Interviewer: The target is the molecular chaperone DnaK from Roseobacteraceae, possibly a single domain of it: MGSIRNMNDTRRESYRTLIETRLADLAQEDALGQDAQAVVTLDQQAVGRLSRMDALQAQAMAKAQQSRRTQLSSLLHAALRRLDSNEFGYCDDCGEEIGEKRLMLNPTVTRCISCASG

The starting binder is this nanobody: QVQLQESGGGLVQPGGSLRLSCAASGFTIYTSYMSWVRQAPGEGREWVSSILALLDYIWYADSVKGRFTIARDNVKNTLYLLMDSLKSDDTAVYYCAKSLFMLPLGDFDYWGQGTQVTVSS

Predicted complex (target, then binder):
Amino acid sequence: MGSIRNMNDTRRESYRTLIETRLADLAQEDALGQDAQAVVTLDQQAVGRLSRMDALQAQAMAKAQQSRRTQLSSLLHAALRRLDSNEFGYCDDCGEEIGEKRLMLNPTVTRCISCASG
Amino acid sequence: QVQLQESGGGLVQPGGSLRLSCAASGFTIYTSYMSWVRQAPGEGREWVSSILALLDYIWYADSVKGRFTIARDNVKNTLYLLMDSLKSDDTAVYYCAKSLFMLPLGDFDYWGQGTQVTVSS
């Protein structure tokens, strides 16, 4: 009998490290994305009508990527709250443990594979 | 500044072996979801293998299981793909990629320039 709490605590801290690293990566990408949006907008407005459609397309892509990063950041913060409240790794619908392989692939999932598919 | 640089590709005969390398800078491979992806001429990109060393996660596409091995060196911050028993179907440009999550959540955020592997008799 090794303690399941000790094994869970070690894995929980590994997941915390993973999630915190991803949040730091997202913050860095947000800073780079905002700079790229500003630079592209200024350069394209100065170049005239050839660049108008290119500037609109580049800005639309940058906004879509920013929205995706915002959504991912929200999911990661929710996962941190689940870690802090001892809810991490359990299905919101049925209460059973989420499979380890599923959780390792995406630590932000909140439902087991059975409940997510049905 | 995140950068990925692949190397180690080349021309090899069927049944041969190659070792691809991906030097990473600007982030740490150990805590990152890292992948190898390949693209054959005229084809879409095909996922090959992924590693998340922090959680001991390693995954292979069925087409390469038993022949390819993904590995890393945390001190050199370098990802590897050891390719054995190469077949003509393995001919492709091989890319090293970094993502924020596993493949189902989105696209890879950073790609290397790729290294060409050609398997021909």

Where do they meet?

Designer: At a mostly helical site. The nanobody's CDR2 lies against target L18 and M104, CDR1 sits by target R22, and CDR3 reaches target L72, L76 and the N106 to T108 loop. Numbering is sequential along each chain, with no antibody scheme. Every structure and binding effect here is computed rather than measured.

Interviewer: What does S32N do in the first round?

Designer: Computed binding goes up. In CDR1, serine only grazes target R22, whereas asparagine hydrogen-bonds to it, probably thanks to its longer reach. The edit is carried forward.

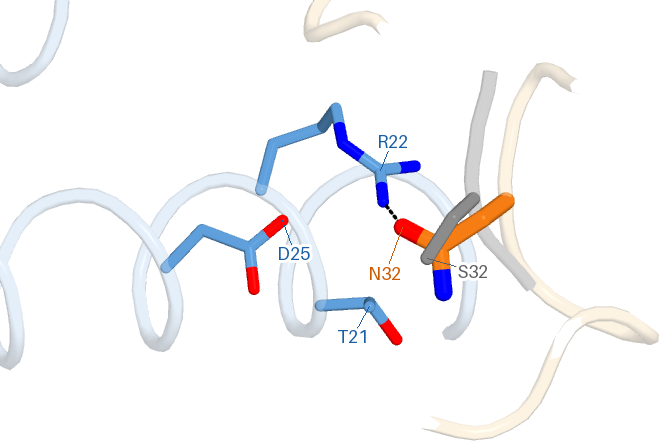
S32N is shown with the old side chain gray, the new one orange, and target T21, R22 and D25 blue. In every panel, a dashed line is a polar contact in that particular model; the text goes by what most predictions agree on, which may be fewer bonds.

Interviewer: And Y33F, next door?

Designer: Against the best design so far, computed binding goes down sharply. Tyrosine rests against target L18, M104 and L105 and hydrogen-bonds to the M104 backbone. Phenylalanine yields no reliable pose, suggesting that the missing hydroxyl anchors the ring.

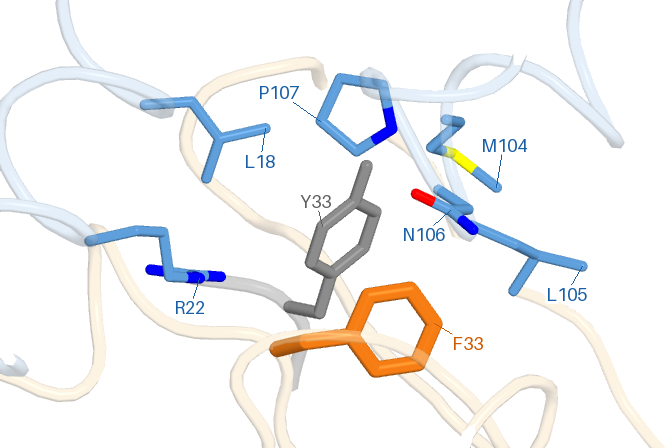
Y33F appears with target L18, R22 and M104 through P107.

Interviewer: What about M102V in CDR3?

Designer: Computed binding goes down. Valine still touches target L105 but loses methionine's backbone-to-backbone hydrogen bond with it, and binder F101 trades target L76, P107 and T108 for L72. Branching close to the backbone may distort the loop.

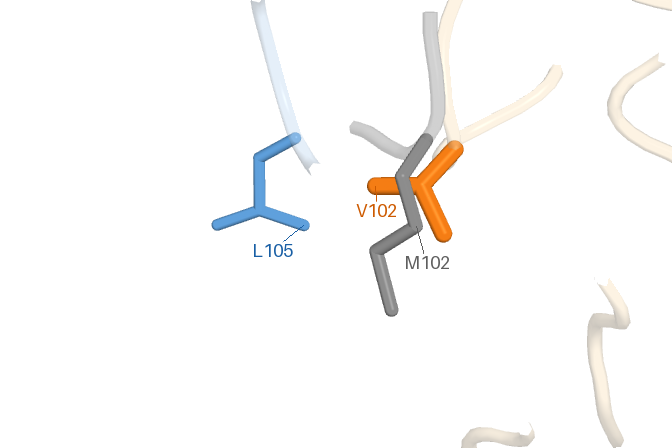
M102V is drawn beside target L105.

Interviewer: How does F101L fare?

Designer: It sends computed binding far down. This CDR3 phenylalanine lies against target L76 and N106 through T108; with leucine, the binder cannot be placed confidently. A smaller hydrophobic group apparently cannot replace the broad ring.

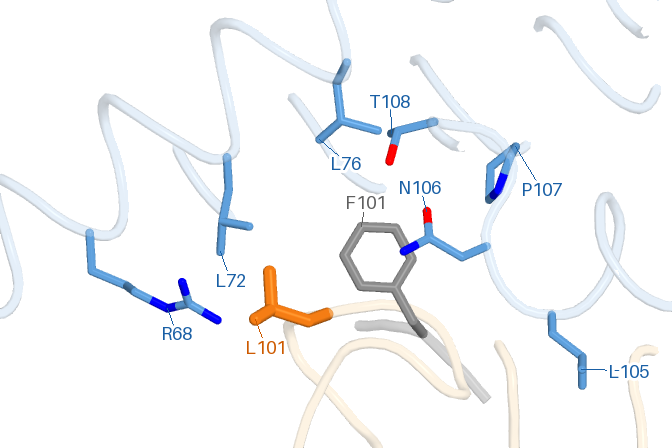
F101L is laid onto the earlier pose, near target L72, L76 and N106 through T108.

Interviewer: And L54F in CDR2?

Designer: Computed binding goes down steeply. Leucine fits against target S14, T17 and L18, while phenylalanine gives no dependable pose. The ring may be too bulky for that helix face.

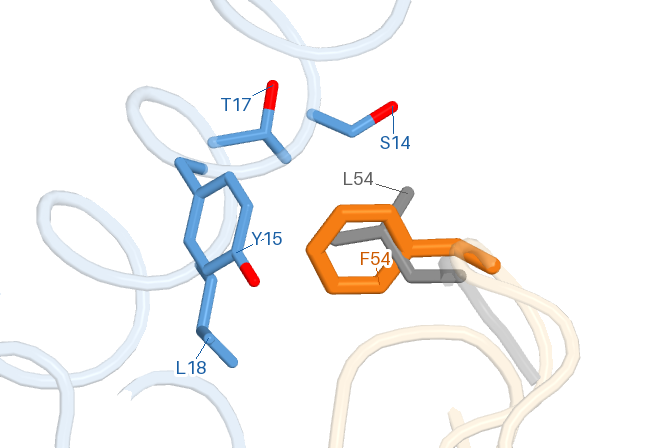
L54F is overlaid on the earlier pose, with target S14, Y15, T17 and L18.

Interviewer: What follows from D109T in CDR3?

Designer: Computed binding goes up, so it joins S32N. In the starting design, aspartate pairs with target R68 and sits near the like-charged E29, but in this comparison neither it nor threonine holds a steady contact. The contacts leave the gain unexplained.

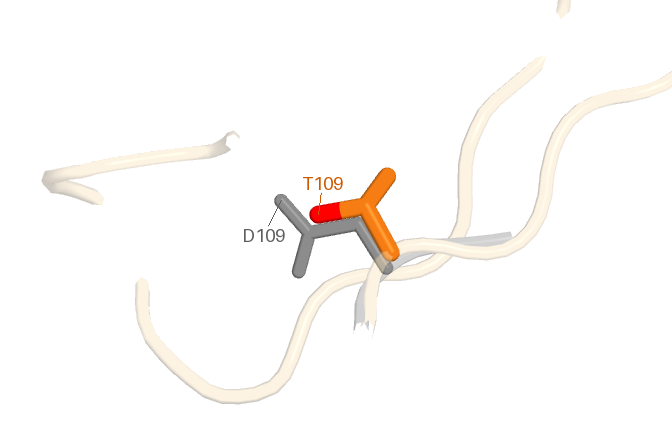
D109T is shown with no target residue close enough to draw.

Interviewer: What does M102G do?

Designer: It takes computed binding up, and is kept. Glycine gives up side-chain contact with target L105, and binder W59 leaves target M104, but the backbone hydrogen bond to target L105 survives. Since valine loses that bond, backbone geometry seems to matter more here than hydrophobic bulk.

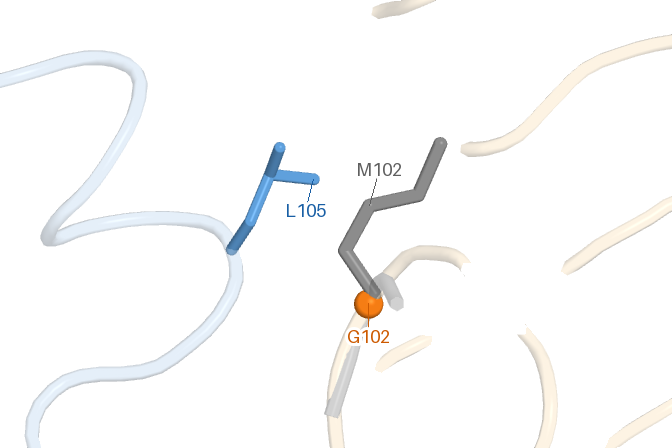
M102G appears next to target L105.

Interviewer: And L105D, at the binder's own position 105?

Designer: Computed binding is about unchanged. Neither side chain at this CDR3 position steadily engages the target, which probably explains why the charge is tolerated. Leucine stays.

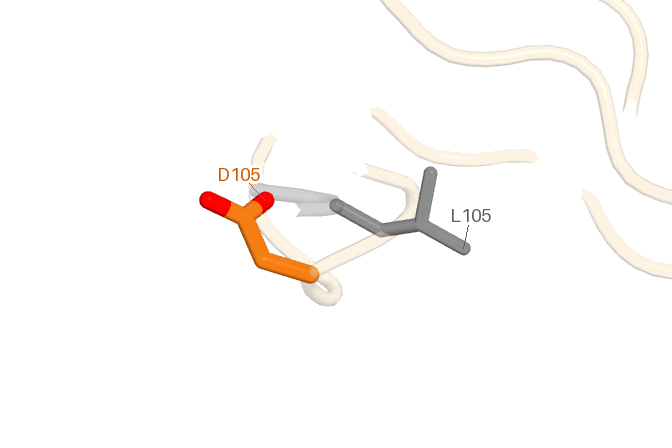
Binder L105D is shown with no target residue in drawing range.

Interviewer: Back in CDR2, how about L55W?

Designer: Down goes computed binding. Leucine touches target R11, S14, Y15 and M104, and its backbone hydrogen-bonds to R11. Tryptophan adds target L18 but loses that bond, while binder L54 loses target T17. The larger ring may nudge the loop aside.

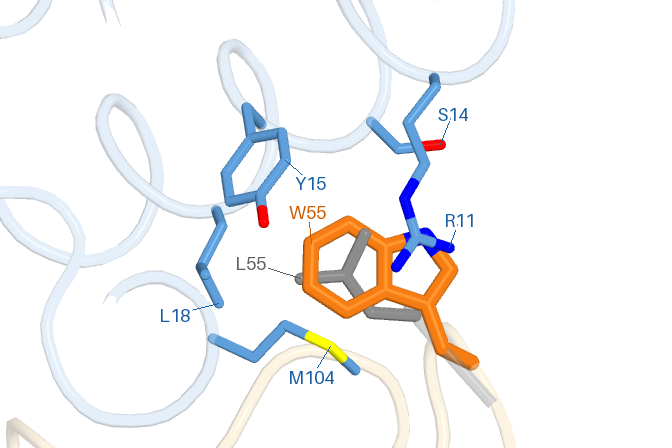
L55W is drawn among target R11, S14, Y15, L18 and M104.

Interviewer: What happens with L52Y?

Designer: Computed binding goes down a long way. This CDR2 leucine meets target L18, and tyrosine leaves no trustworthy pose. A larger, polar-tipped ring probably fits poorly at that hydrophobic contact.

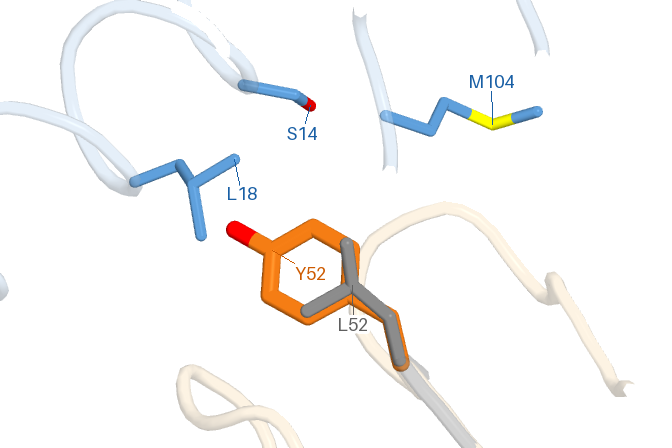
L52Y is laid onto the earlier pose, beside target S14, L18 and M104.

Interviewer: And L103G in CDR3?

Designer: Computed binding holds about level, so leucine remains. Its faint contact with target L105 disappears. Binder P104 and L105 now touch that residue and binder W59 reaches target M104, but binder F108 loses target R68 and R69, and binder Y110 its bond to target E29. These shifts may cancel.

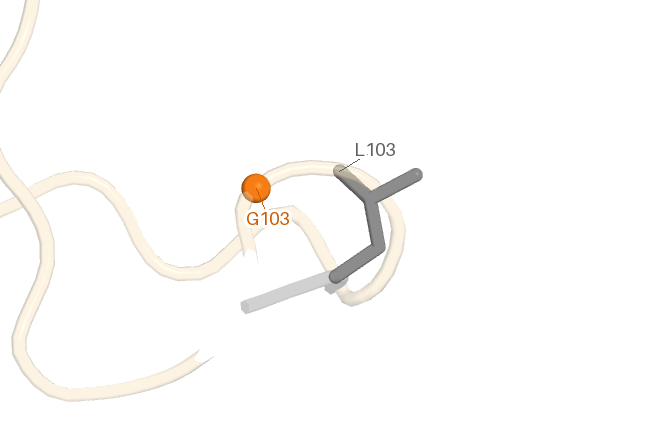
L103G appears with no target residue near enough to draw.

Interviewer: What does N32D bring?

Designer: Computed binding goes down heavily. Asparagine hydrogen-bonds to target R22, whereas aspartate forms a salt bridge with target R68 in a different pose. An acid beside an arginine sounds attractive, but the neutral amide seems better suited to the original arrangement.

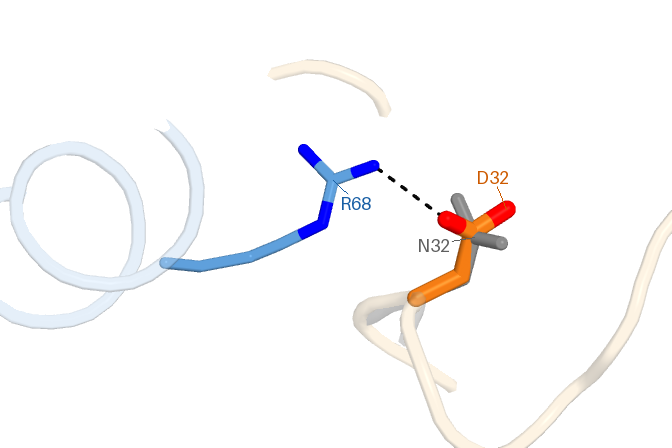
N32D is shown with target R68, the old binder laid onto the new pose.

Interviewer: How does L55N compare?

Designer: It drives computed binding far down. Asparagine hydrogen-bonds to target S14 and keeps M104, but loses R11 and Y15. Binder L54 also lets go of its helix, while binder Y57 and I58 gain bonds to target E100 and K101. New polar contacts apparently cannot repay the lost packing.

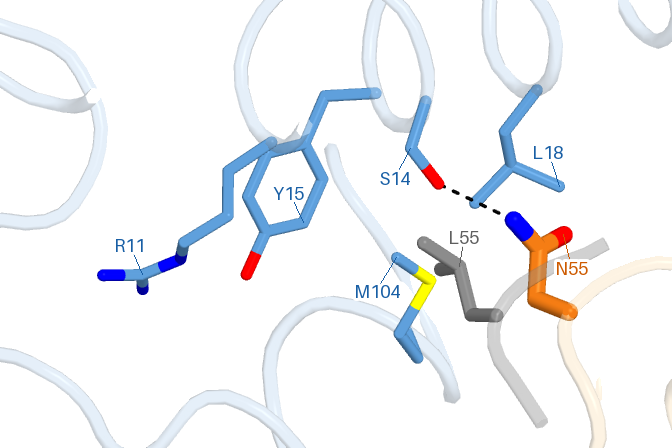
L55N is pictured with target R11, S14, Y15, L18 and M104.

Interviewer: And T31Y in CDR1?

Designer: Computed binding hardly moves. Both residues bond to target R22 through the backbone, which may be what counts. Tyrosine adds contact with target T17 and T21 to no clear benefit, so threonine stays.

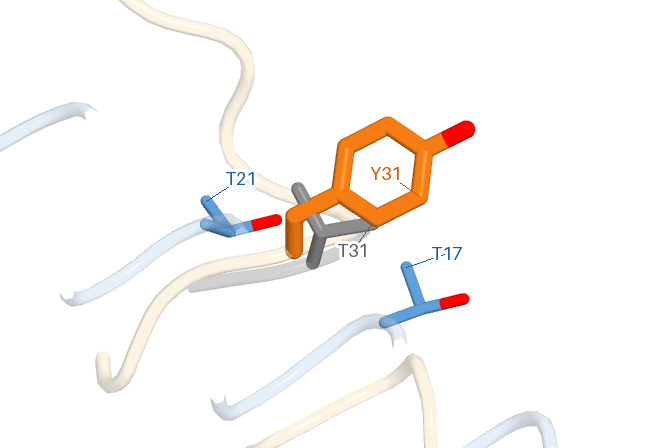
T31Y is drawn alongside target T17 and T21.

Interviewer: What about Y33A?

Designer: Computed binding goes down sharply, and no convincing pose emerges. Alanine removes both the ring against target L18 and L105 and the hydroxyl that bonds to the backbone of target M104 and L105. Taken with Y33F, this suggests the position needs a hydroxyl held at tyrosine's reach.

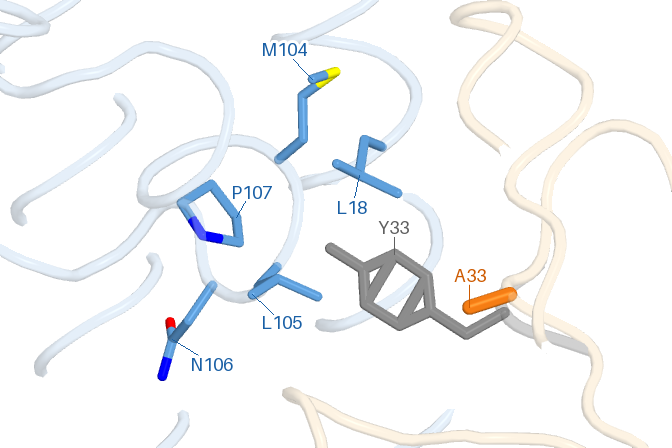
Y33A is overlaid on the earlier pose, with target L18 and M104 through P107.

Interviewer: How does the round with L55D go?

Designer: Computed binding goes far down, with no reliable placement of the binder. Although target R11 is nearby, burying a charge where leucine meets target Y15 and M104 is probably costly.

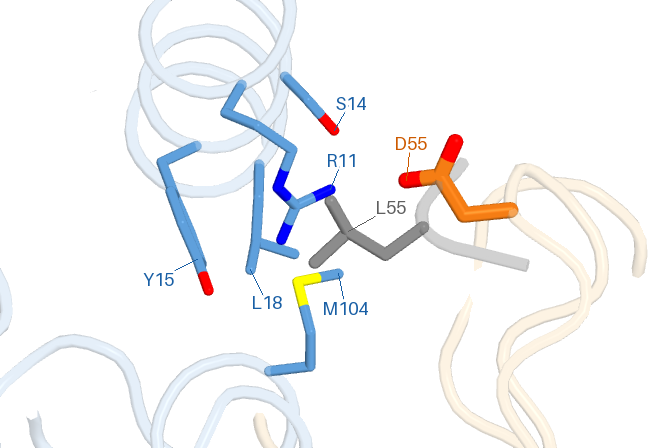
L55D appears among target R11, S14, Y15, L18 and M104.

Interviewer: And Y110K in CDR3?

Designer: Computed binding stays much the same, and tyrosine is retained. It touches and hydrogen-bonds to target E29, whereas lysine finds no steady partner despite its complementary charge. Binder F108 loses target R68 and R69, and binder Y57 gains target L105. The lost contacts seem dispensable.

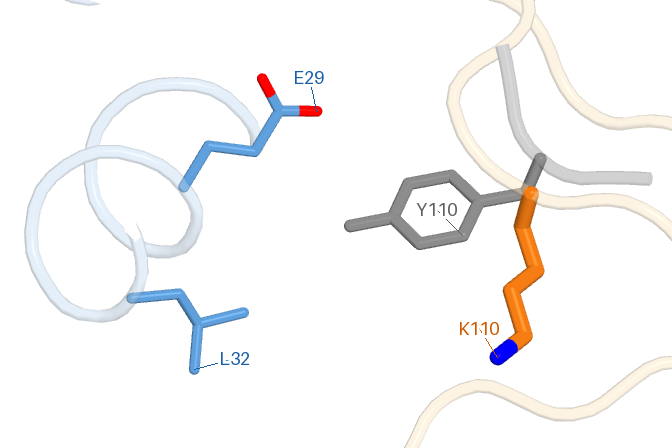
Y110K is shown near target E29 and L32.

Interviewer: What does F101S do?

Designer: It takes computed binding down steeply. Phenylalanine spans target R22, L72, L76 and N106 through T108, and serine holds none of them. The pose shifts, and binder L100 loses its backbone bond to target R22. As with F101L, the ring looks like an anchor.

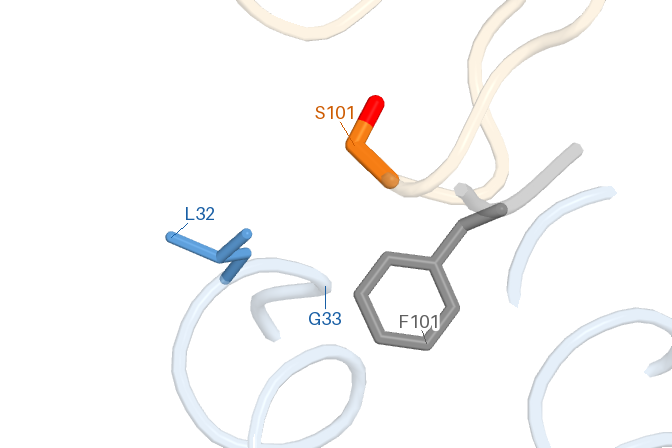
F101S is shown with target L32 and G33, the old binder laid onto the new pose.

Interviewer: Which design is best overall?

Designer: The one carrying S32N+M102G+D109T, with predicted binding far above the start: QVQLQESGGGLVQPGGSLRLSCAASGFTIYTNYMSWVRQAPGEGREWVSSILALLDYIWYADSVKGRFTIARDNVKNTLYLLMDSLKSDDTAVYYCAKSLFGLPLGDFTYWGQGTQVTVSS

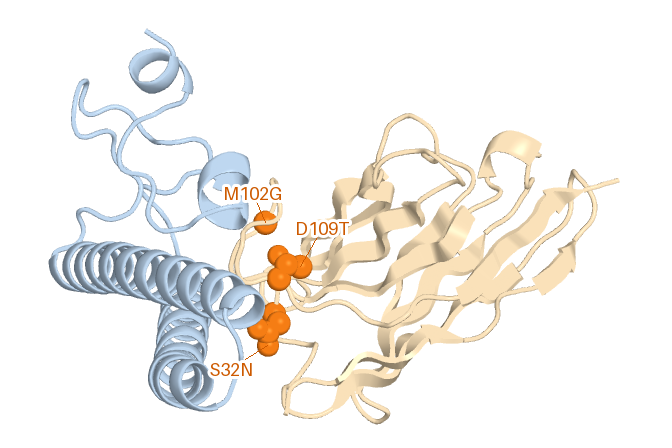
The whole final complex shows the target pale blue, the binder pale orange, and the S32N+M102G+D109T positions as orange spheres.

Interviewer: So what does this target want from a binder?

Designer: The predictions favor two aromatic anchors: binder Y33, with its hydroxyl on the backbone of target M104 and L105, and binder F101, bridging target L72, L76 and the loop around P107. They favor leucines at binder 52, 54 and 55, covering target Y15, L18 and M104. Asparagine suits binder 32, facing target R22, and glycine suits binder 102, preserving the backbone bond to target L105. Threonine is preferred to aspartate at binder 109, for unclear reasons.

They disfavor aromatic replacements for those CDR2 leucines and, among the other binder choices, asparagine or aspartate at 55, an acid at 32, valine at 102 and trimming either anchor. Binder positions 31, 103, 105 and 110 tolerate the edits tried, with no clear gain in predicted binding.